Q: What surface of the target does this antibody Fv cover?

A: Mostly exposed strands and neighbouring loops of a PKD domain-containing protein from an unclassified Gemmatimonadota bacterium. Every structure and binding change here is a model's prediction, not an observation.

Q: The target sequence is: MPRFPLPALRACTTCAVLLVGCQSPVAPVQSTATRPPAQPTQPTLSFEISGPSQIDTNGPFSWVAFAFGGSGQYQYRWDVTRQAGQQPITTSSERGLSLLVTDSDGDMVLRLTVTSGNQTRVESLAVRNCIGGCK

The starting Fv, numbered sequentially along each chain, is: VH: QVQLKESGPDLVQPSQTLSLTCTVSGFSPTSRMDHWVRQPPGKGLEWVGTLFSSGNTVYNSALKSRLSISRDTSKNQVFLKLSSLETEDTAMYYCTRSPFDGREESGFEYWGQGTSVTVSS VL: DIQMTQTTSSLSASLGDRVTFSCRASQDISNDLNWYQQKPDGTVKLLIFYTSSLASGVPSRFSGSGSGTDYSLTIANLEQEDFATYFCQQDDSFPFTFGSGTKLEIK

Computed backbone of the complex, before any changes:
Amino acid sequence: MPRFPLPALRACTTCAVLLVGCQSPVAPVQSTATRPPAQPTQPTLSFEISGPSQIDTNGPFSWVAFAFGGSGQYQYRWDVTRQAGQQPITTSSERGLSLLVTDSDGDMVLRLTVTSGNQTRVESLAVRNCIGGCK
Amino acid sequence: QVQLKESGPDLVQPSQTLSLTCTVSGFSPTSRMDHWVRQPPGKGLEWVGTLFSSGNTVYNSALKSRLSISRDTSKNQVFLKLSSLETEDTAMYYCTRSPFDGREESGFEYWGQGTSVTVSS
Amino acid sequence: DIQMTQTTSSLSASLGDRVTFSCRASQDISNDLNWYQQKPDGTVKLLIFYTSSLASGVPSRFSGSGSGTDYSLTIANLEQEDFATYFCQQDDSFPFTFGSGTKLEIK
């Protein structure tokens, strides 16, 4: 049995022996109580990555996620790569990411994935390593 | 030394638009975030909104339909505009800054002295 | 939204005393908790960030502690300039929110 019984056209199995005409067409099923919307809605998940996009000196640097919307609770995943799409050289699940960067490190791409409720959002930040000068 | 100073009118009427300017002077570190905070008379501090270094903003939801925060980097100024003023918008208004300093967290490290705004007919 | 609760609206103490201020968050804020001092003239200053880190120029008689939802600010050896109002604030997530403040008064 389907969970959604179709209104049967049974009303037209009349009976009747003769003379019939009769039925008005069945109106389409409308579900007034099930206006889907209505997920009380979680606001759209968004976040900002706050931190440098260019590094000119050796030393520690940090990036911090500031999230809003979603369920109000957030899970974080940082993936640090040399190029977009490569396997990460460093990962983290904290809201902040701290890296020690030196002239022997190359450019980086920081990808942050934030999950909140049923929403997931991914953004990347390219970080240029200009220690010793950029070309 | 970083110094922040709020300026703008001290008396405004309901339905008008409040325009405040925060002027930042002294050593000018890169800003992580600039904030506006207000305090109604006899009450606590209320976060109004934040402007990121990217130029993106996040606003207090109760104010966001009337609120605009922006900056002019060439003059080192941050602005607050609050339209359709109500008497409940009477408060001391502060601008604040969270700088980049190599730490993950820094709080609202720099504060202006505040400017008093009265919304009254 | 994360509610920050400071249940004590005022404390009385004498010079040289030790006092402790309490702050509770409505959810775990992962130590993203700051303390501010507001002087009677309205001037506000950061004292403590990230639960226990002293802001620049803040005397060592100020200390912070806590984790999860429960946080404290302690002032040892109270001095005249310490009589002010103290606010906690979370910056774990937007909207950033402050406690209602605790006023420290001279006994």
């Amino acid at each position: 049995m389907p969970r959604f019984p179709l209104p049967a056209l049974r009303a037209c199995t009349t009976c009747a022996v003769l003379l019939v005409g009769c039925q008005s067409p069945v109106a389409p099923v409308q579900s007034t109580a099930t206006r889907p919307p209505a997920q009380p809605t979680q606001p759209t998940l968004s976040f900002e990555i706050s931190g440098p996009s260019q590094i000119d000196t050796n030393g520690p640097f940090s990036w911090v996620a500031f999230a809003f919307g979603g369920s109000g609770q957030y899970q974080y995943r940082w993936d640090v790569t040399r190029q977009a799409g490569q396997q990460p050289i460093t990962t983290s699940s904290e809201r902040g990411l701290s890296l020690l960067v030196t002239d022997s490190d190359g450019d980086m791409v920081l990808r942050l994935t934030v999950t909140s409720g049923n929403q997931t959002r991914v953004e990347s930040l390219a970080v240029r390593n200009c220690i010793g000068g950029c070309k | 030394q970083v110094q922040l100073k709020e300026s703008g009118p001290d008396l405004v009427q309901p339905s008008q638009t409040l325009s405040l300017t925060c002027t930042v002077s002294g050593f000018s570190p890169t800003s992580r975030m600039d904030h506006w905070v207000r305090q109604p008379p006899g009450k606590g501090l209320e976060w109004v909104g934040t402007l990121f270094s990217s130029g993106n903003t996040v606003y207090n939801s109760a104010l966001k339909s009337r609120l605009s925060i922006s900056r002019d980097t060439s003059k080192n100024q941050v602005f607050l505009k609050l339209s359709s003023l109500e008497t409940e918008d009477t408060a001391m208004y502060y601008c604040t800054r969270s700088p980049f300093d190599g730490r993950e967290e820094s709080g609202f490290e720099y504060w202006g002295q505040g400017t008093s705004v009265t919304v009254s007919s | 939204d994360i509610q920050m609760t400071q249940t004590t609206s005022s404390l009385s103490a004498s010079l040289g005393d030790r006092v402790t201020f309490s702050c509770r968050a409505s959810q775990d804020i992962s130590n993203d908790l700051n303390w501010y001092q507001q002087k009677p003239d309205g001037t506000v200053k950061l004292l403590i960030f990230y639960t226990s880190s002293l802001a620049s120029g803040v005397p060592s008689r100020f200390s912070g502690s806590g984790s999860g939802t429960d946080y404290s600010l302690t002032i040892a050896n109270l001095e005249q300039e310490d009589f002010a109002t103290y606010f906690c604030q979370q910056d774990d997530s937007f909207p950033f929110t402050f406690g209602s403040g605790t006023k420290l008064e001279i006994k």

Where do they meet?

A: Heavy-chain Met33, Phe52 and Val58 join light-chain Phe94 and Phe96 over target Phe66 and Phe68. Heavy-chain Ser54 and Asn56 hydrogen-bond to target Glu48, and light-chain Asp32 forms a salt bridge with target Arg95. Each design is compared with the incumbent, the best so far.

Q: Would tyrosine in place of heavy-chain Phe52 be predicted to mature affinity?

A: No, it erodes predicted affinity severely. The CDR-H2 phenylalanine lies against target Glu48 and Phe66, whereas the tyrosine design has no reliable pose. Perhaps this snug spot cannot accommodate an added hydroxyl.

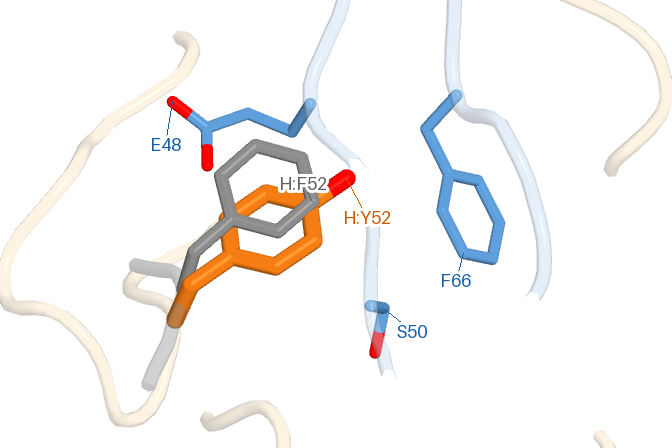
Tyrosine in place of heavy-chain Phe52, overlaid near target Glu48, Ser50 and Phe66, with the old side chain gray, the new orange and the target blue. In every panel, a dashed line is a polar contact in that particular model; the text follows the consensus of the predictions, so the two can differ.

Q: Is the design with tyrosine in place of light-chain Asp92 a stronger predicted binder than the incumbent?

A: Yes, stronger, and it becomes the incumbent. The CDR-L3 aspartate only grazes target Arg95. Tyrosine rests on target Tyr74 and hydrogen-bonds to its backbone and to Gln73, so a longer aromatic side chain seems to suit this loop. The pose shifts, giving light-chain Asp32 and heavy-chain Ser106 bonds to target Arg3.

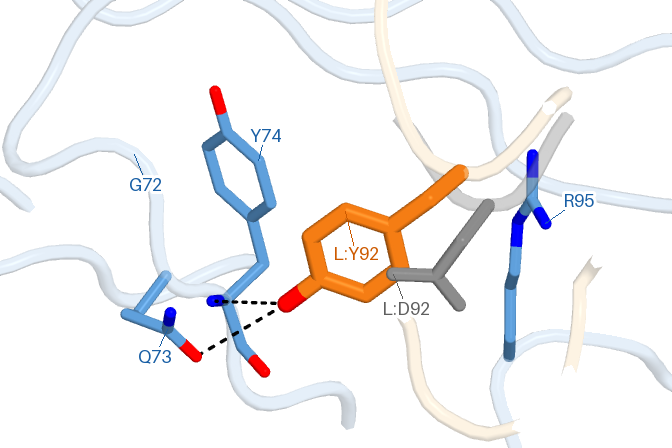
Tyrosine in place of light-chain Asp92, near target Gln73, Tyr74 and Arg95.

Q: Is predicted binding gained or reduced with tyrosine in place of heavy-chain Phe52 and leucine in place of heavy-chain Phe100?

A: Greatly reduced. In the incumbent, Phe52 touches target Glu48, Ser50 and Phe66, while Phe100 in CDR-H3 meets target Pro52. No dependable pose emerges with the swaps. The tyrosine is damaging alone, so this says little about leucine.

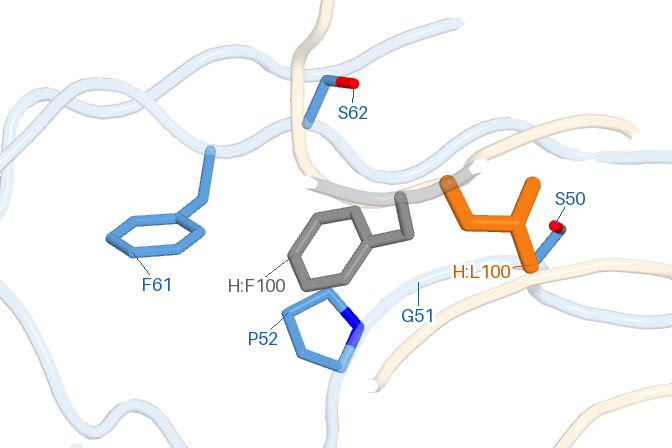
Leucine in place of heavy-chain Phe100, overlaid near target Ser50, Gly51 and Pro52.

Q: Suppose aspartate replaces heavy-chain Phe52 and serine replaces heavy-chain Asn56. Would the model expect a poorer binder?

A: Yes, a far poorer one, with no trustworthy pose. Aspartate removes the ring and puts negative charge near target Glu48, while serine may be too short to keep asparagine's hydrogen bond to that glutamate. Either could be responsible.

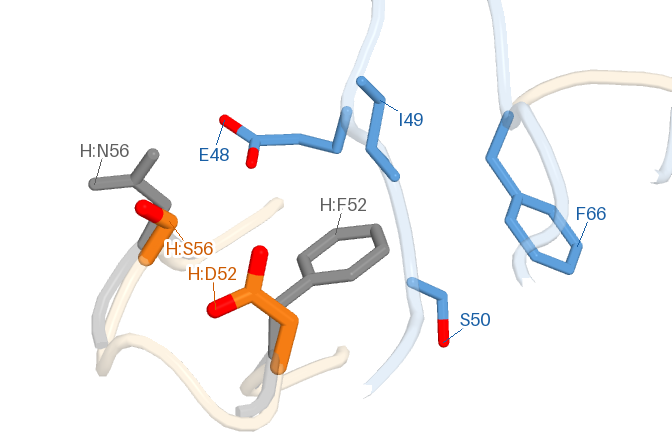
Aspartate and serine in place of heavy-chain Phe52 and Asn56, overlaid near target Glu48 and Phe66.

Q: Does tryptophan in place of heavy-chain Phe52 count as affinity-maturing?

A: No, predicted affinity falls. Tryptophan still meets target Glu48 and Phe66 but loses Ser50, and light-chain Tyr92 loses its bond to target Gln73. Being aromatic is apparently not enough; the site seems to fit phenylalanine's size and shape.

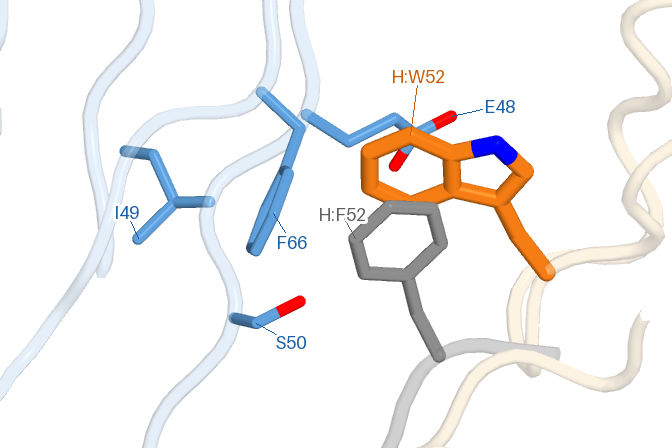
Tryptophan in place of heavy-chain Phe52, near target Glu48, Ser50 and Phe66.

Q: With aspartate in place of heavy-chain Glu105 and glycine in place of heavy-chain Ser106, is the design stronger than the incumbent?

A: Yes, it is predicted to be stronger, and both swaps carry forward. Neither new residue holds a steady target contact, and serine's bond to target Arg3 disappears. In the shifted pose, heavy-chain Arg103 hydrogen-bonds to target Thr57 and the Asn58 backbone and leans on Phe61, though light-chain Tyr92 loses its bonds to target Gln73 and Tyr74. CDR-H3 may settle differently, but neither swap can be credited alone.

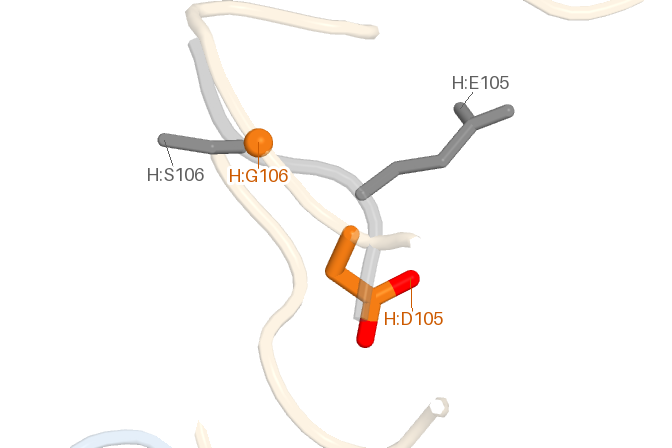
Aspartate and glycine in place of heavy-chain Glu105 and Ser106, with no target residue close enough to draw.

Q: Does the model show binding gained or reduced with arginine in place of heavy-chain Ser54?

A: Reduced. Serine hydrogen-bonds to target Glu48, whereas arginine finds no lasting partner despite its complementary charge. It is probably too long for such a close contact. The pose also moves, and heavy-chain Arg103 loses target Thr57, Asn58 and Phe61.

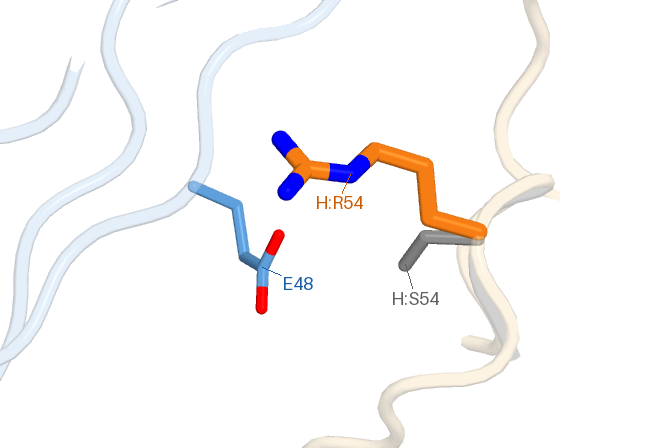
Arginine in place of heavy-chain Ser54, near target Glu48.

Q: Suppose isoleucine stands in place of heavy-chain Phe100. Is the binder poorer?

A: Yes, poorer in the prediction. Phenylalanine now covers target Ser50 and Phe66; isoleucine keeps Ser50 but trades Phe66 for Val64. Heavy-chain Ser54 also loses its bond to target Glu48. A short, branched side chain may fill this space less well than a flat ring.

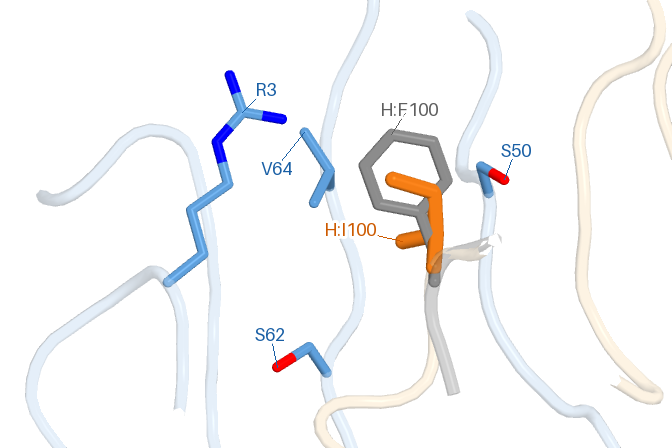
Isoleucine in place of heavy-chain Phe100, near target Ser50, Ser62 and Val64.

Q: Would arginine in place of light-chain Tyr50, with glycine in place of light-chain Asp91, mature affinity?

A: No, computed affinity drops sharply. The CDR-L2 tyrosine lies along target Arg3 and hydrogen-bonds to its backbone; arginine makes no stable contact. Glycine keeps the backbone bond to target Arg95, but the pose shifts and heavy-chain Phe100 leaves target Ser50 and Phe66. Both swaps make the binder more positive near target arginines, a plausible shared cause.

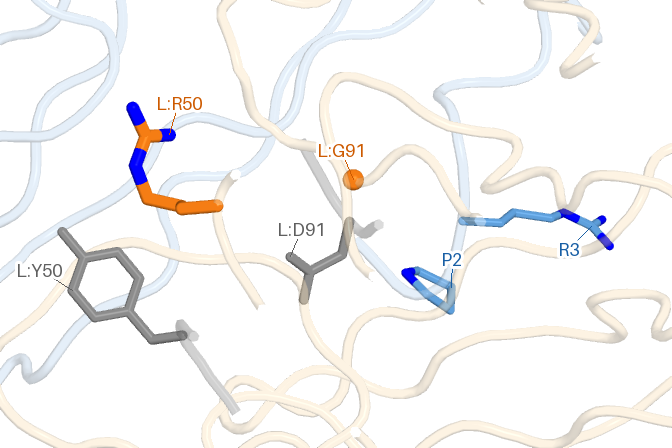
Arginine and glycine in place of light-chain Tyr50 and Asp91, with target Pro2 and Arg3.

Q: Is the design with valine in place of heavy-chain Arg103 stronger than the incumbent?

A: No, it is predicted to be weaker. Valine still touches target Phe61 but cannot make arginine's hydrogen bonds to Thr57 and the Asn58 backbone. In this pose, the long polar side chain appears to matter.

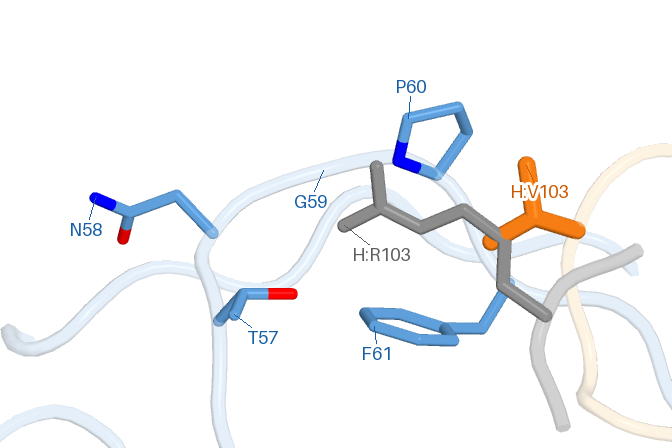
Valine in place of heavy-chain Arg103, near target Thr57, Asn58 and Phe61.

Q: With leucine in place of light-chain Phe94, is binding expected to be gained or reduced?

A: Gained, making this the incumbent. Phenylalanine sits on target Phe66 and Phe68. Leucine keeps Phe68 and adds a backbone-to-backbone hydrogen bond with Ala67, perhaps because less bulk lets CDR-L3 approach the strand. The pose shifts: heavy-chain Ser31 meets target Gly51 and Pro52, while heavy-chain Arg103 gives up target Thr57, Asn58 and Phe61.

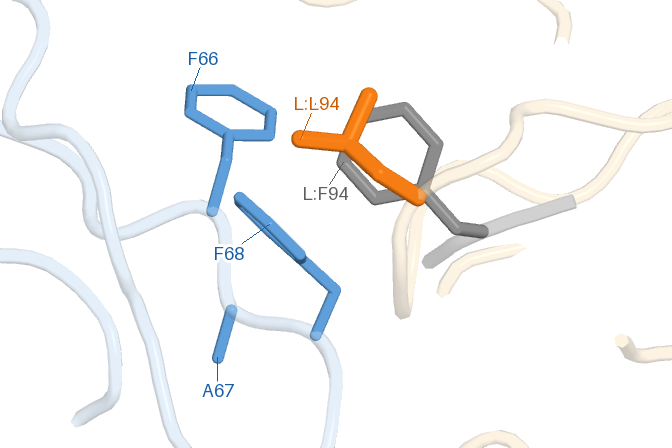
Leucine in place of light-chain Phe94, near target Phe66, Ala67 and Phe68.

Q: Suppose tyrosine replaces heavy-chain Arg103 and phenylalanine returns in place of light-chain Leu94. Is a poorer binder predicted?

A: Yes, a much poorer one. Tyrosine touches target Pro60, as arginine now does. Phenylalanine regains target Phe66 but forfeits the Ala67 backbone bond, and heavy-chain Ser31 loses target Gly51 and Pro52. Undoing the leucine probably contributes, though tyrosine's share is unknown.

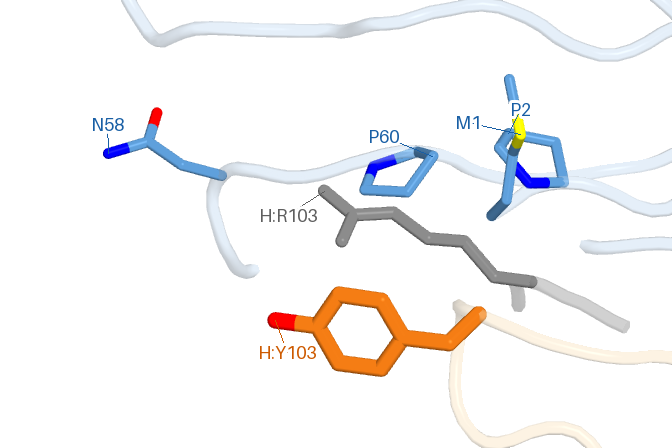
Tyrosine in place of heavy-chain Arg103, near target Asn58 and Pro60.

Q: Would tyrosine in place of light-chain Asp32 be an affinity-maturing swap?

A: No, predicted affinity stays about flat, so aspartate remains. Its salt bridges from CDR-L1 to target Arg3 and Arg95 give way to a ring resting on Arg95. That packing may compensate, since exposed salt bridges often contribute little in water.

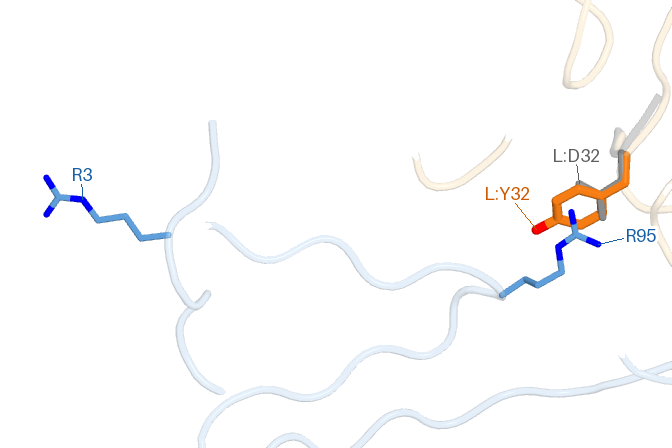
Tyrosine in place of light-chain Asp32, near target Arg3 and Arg95.

Q: Do tryptophan in place of heavy-chain Phe52 and lysine in place of heavy-chain Ser54 give a stronger binder?

A: No, a far weaker one by prediction. Tryptophan keeps target Glu48 and Phe66, and lysine turns serine's hydrogen bond to Glu48 into a salt bridge. Yet heavy-chain Ser31 loses target Pro52, and heavy-chain Met33 loses target Ser50. Extra bulk in CDR-H2 may outweigh the charge pairing, consistent with the single tryptophan and arginine swaps.

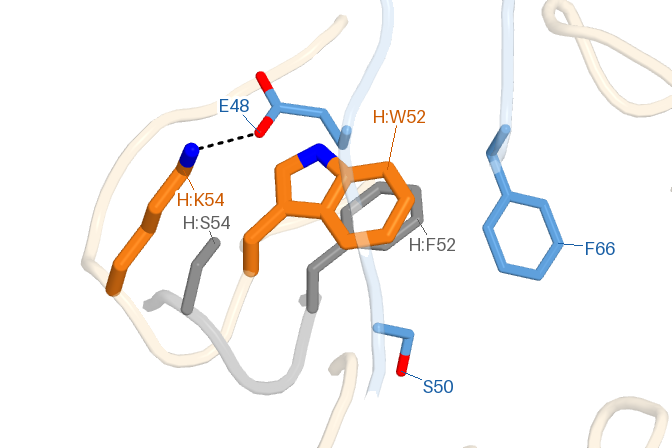
Tryptophan and lysine in place of heavy-chain Phe52 and Ser54, near target Glu48 and Phe66.

Q: Is binding gained or reduced with asparagine in place of heavy-chain Asp101 and lysine in place of heavy-chain Arg103?

A: Neither; it is essentially unchanged in the model, and the incumbent stays. Aspartate only brushes target Pro60 and Phe61, and arginine rests on Pro60. Neither replacement makes a steady contact, suggesting these touches are worth little.

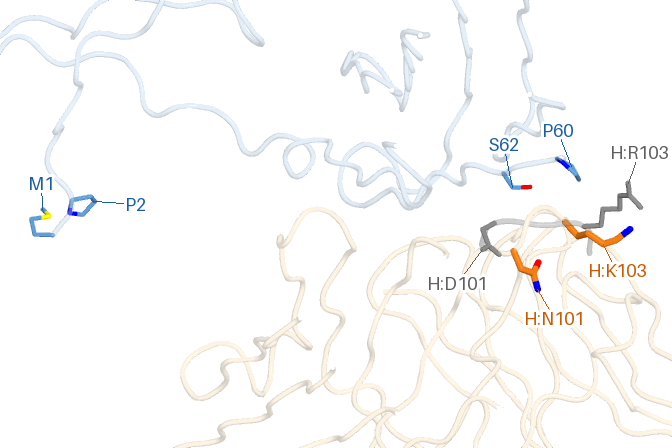
Asparagine and lysine in place of heavy-chain Asp101 and Arg103, near target Pro60 and Ser62.

Q: Suppose serine is in place of heavy-chain Arg103. Would the binder be poorer?

A: No, it is predicted to be about as good, and arginine stays. Serine leaves target Pro60 and only skims Met1 and Pro2. The contrast with valine probably reflects the pose: arginine no longer has the Thr57 and Asn58 bonds to lose.

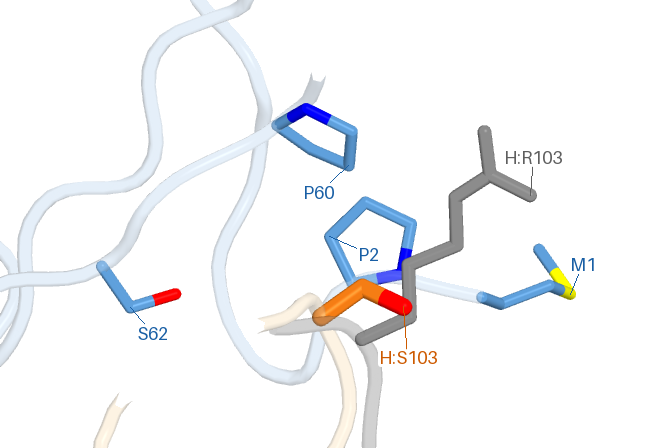
Serine in place of heavy-chain Arg103, near target Met1, Pro2 and Pro60.

Q: Would serine in place of heavy-chain Asp101 mature affinity?

A: No, computed affinity is about level, so the swap is not kept. Aspartate's faint contact with target Pro60 and Phe61 becomes a faint one with Pro60 alone. The charge appears dispensable.

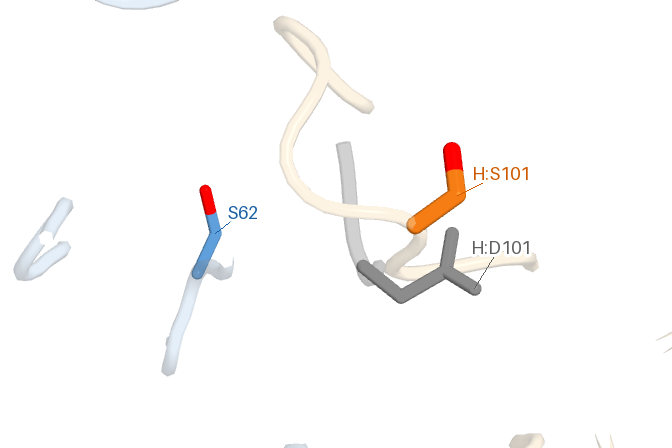
Serine in place of heavy-chain Asp101, near target Ser62.

Q: Which design is best overall?

A: The one carrying light-chain Tyr92 and Leu94 with heavy-chain Asp105 and Gly106. Its predicted binding is far better than the start's, and its interface is modelled with confidence.

Its sequence is: VH: QVQLKESGPDLVQPSQTLSLTCTVSGFSPTSRMDHWVRQPPGKGLEWVGTLFSSGNTVYNSALKSRLSISRDTSKNQVFLKLSSLETEDTAMYYCTRSPFDGREDGGFEYWGQGTSVTVSS VL: DIQMTQTTSSLSASLGDRVTFSCRASQDISNDLNWYQQKPDGTVKLLIFYTSSLASGVPSRFSGSGSGTDYSLTIANLEQEDFATYFCQQDYSLPFTFGSGTKLEIK

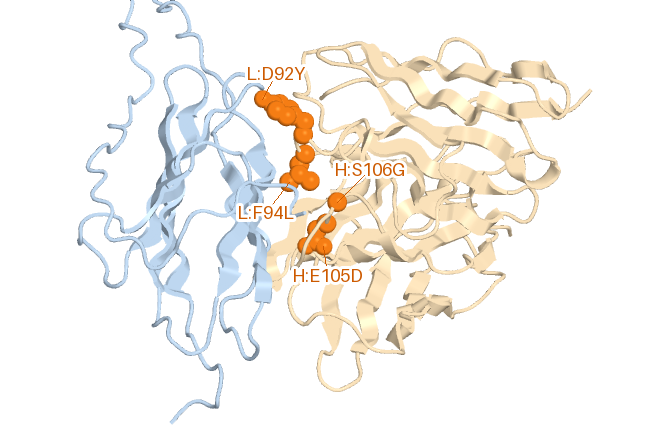
The whole final complex, with the target pale blue, the binder pale orange and side chains that differ from the start as orange spheres.

Q: What does this target want from a binder?

A: The predictions favor close-fitting hydrophobic cover over target Phe66 and Phe68: phenylalanine at heavy-chain 52 and 100, alongside heavy-chain Met33 and Val58 and light-chain Phe96. Leucine at light-chain 94 suits this patch while bonding to the target's Ala67 backbone. Target Glu48 prefers compact hydrogen-bond donors, heavy-chain Ser54 and Asn56.

The target's Gln73 and Tyr74 favor tyrosine at light-chain 92, which bonds to both again in the final pose. Its Arg3 and Arg95 are served by light-chain Tyr50, Asp91 and either aspartate or tyrosine at 32. Heavy-chain Asp105 and Gly106 are favored as a pair, while heavy-chain 101 and 103 tolerate the polar replacements tried in the final pose.

The predictions argue against enlarging heavy-chain 52 or making it polar, long basic side chains at heavy-chain 54, isoleucine at heavy-chain 100 and, more tentatively, added positive charge facing the target's arginines.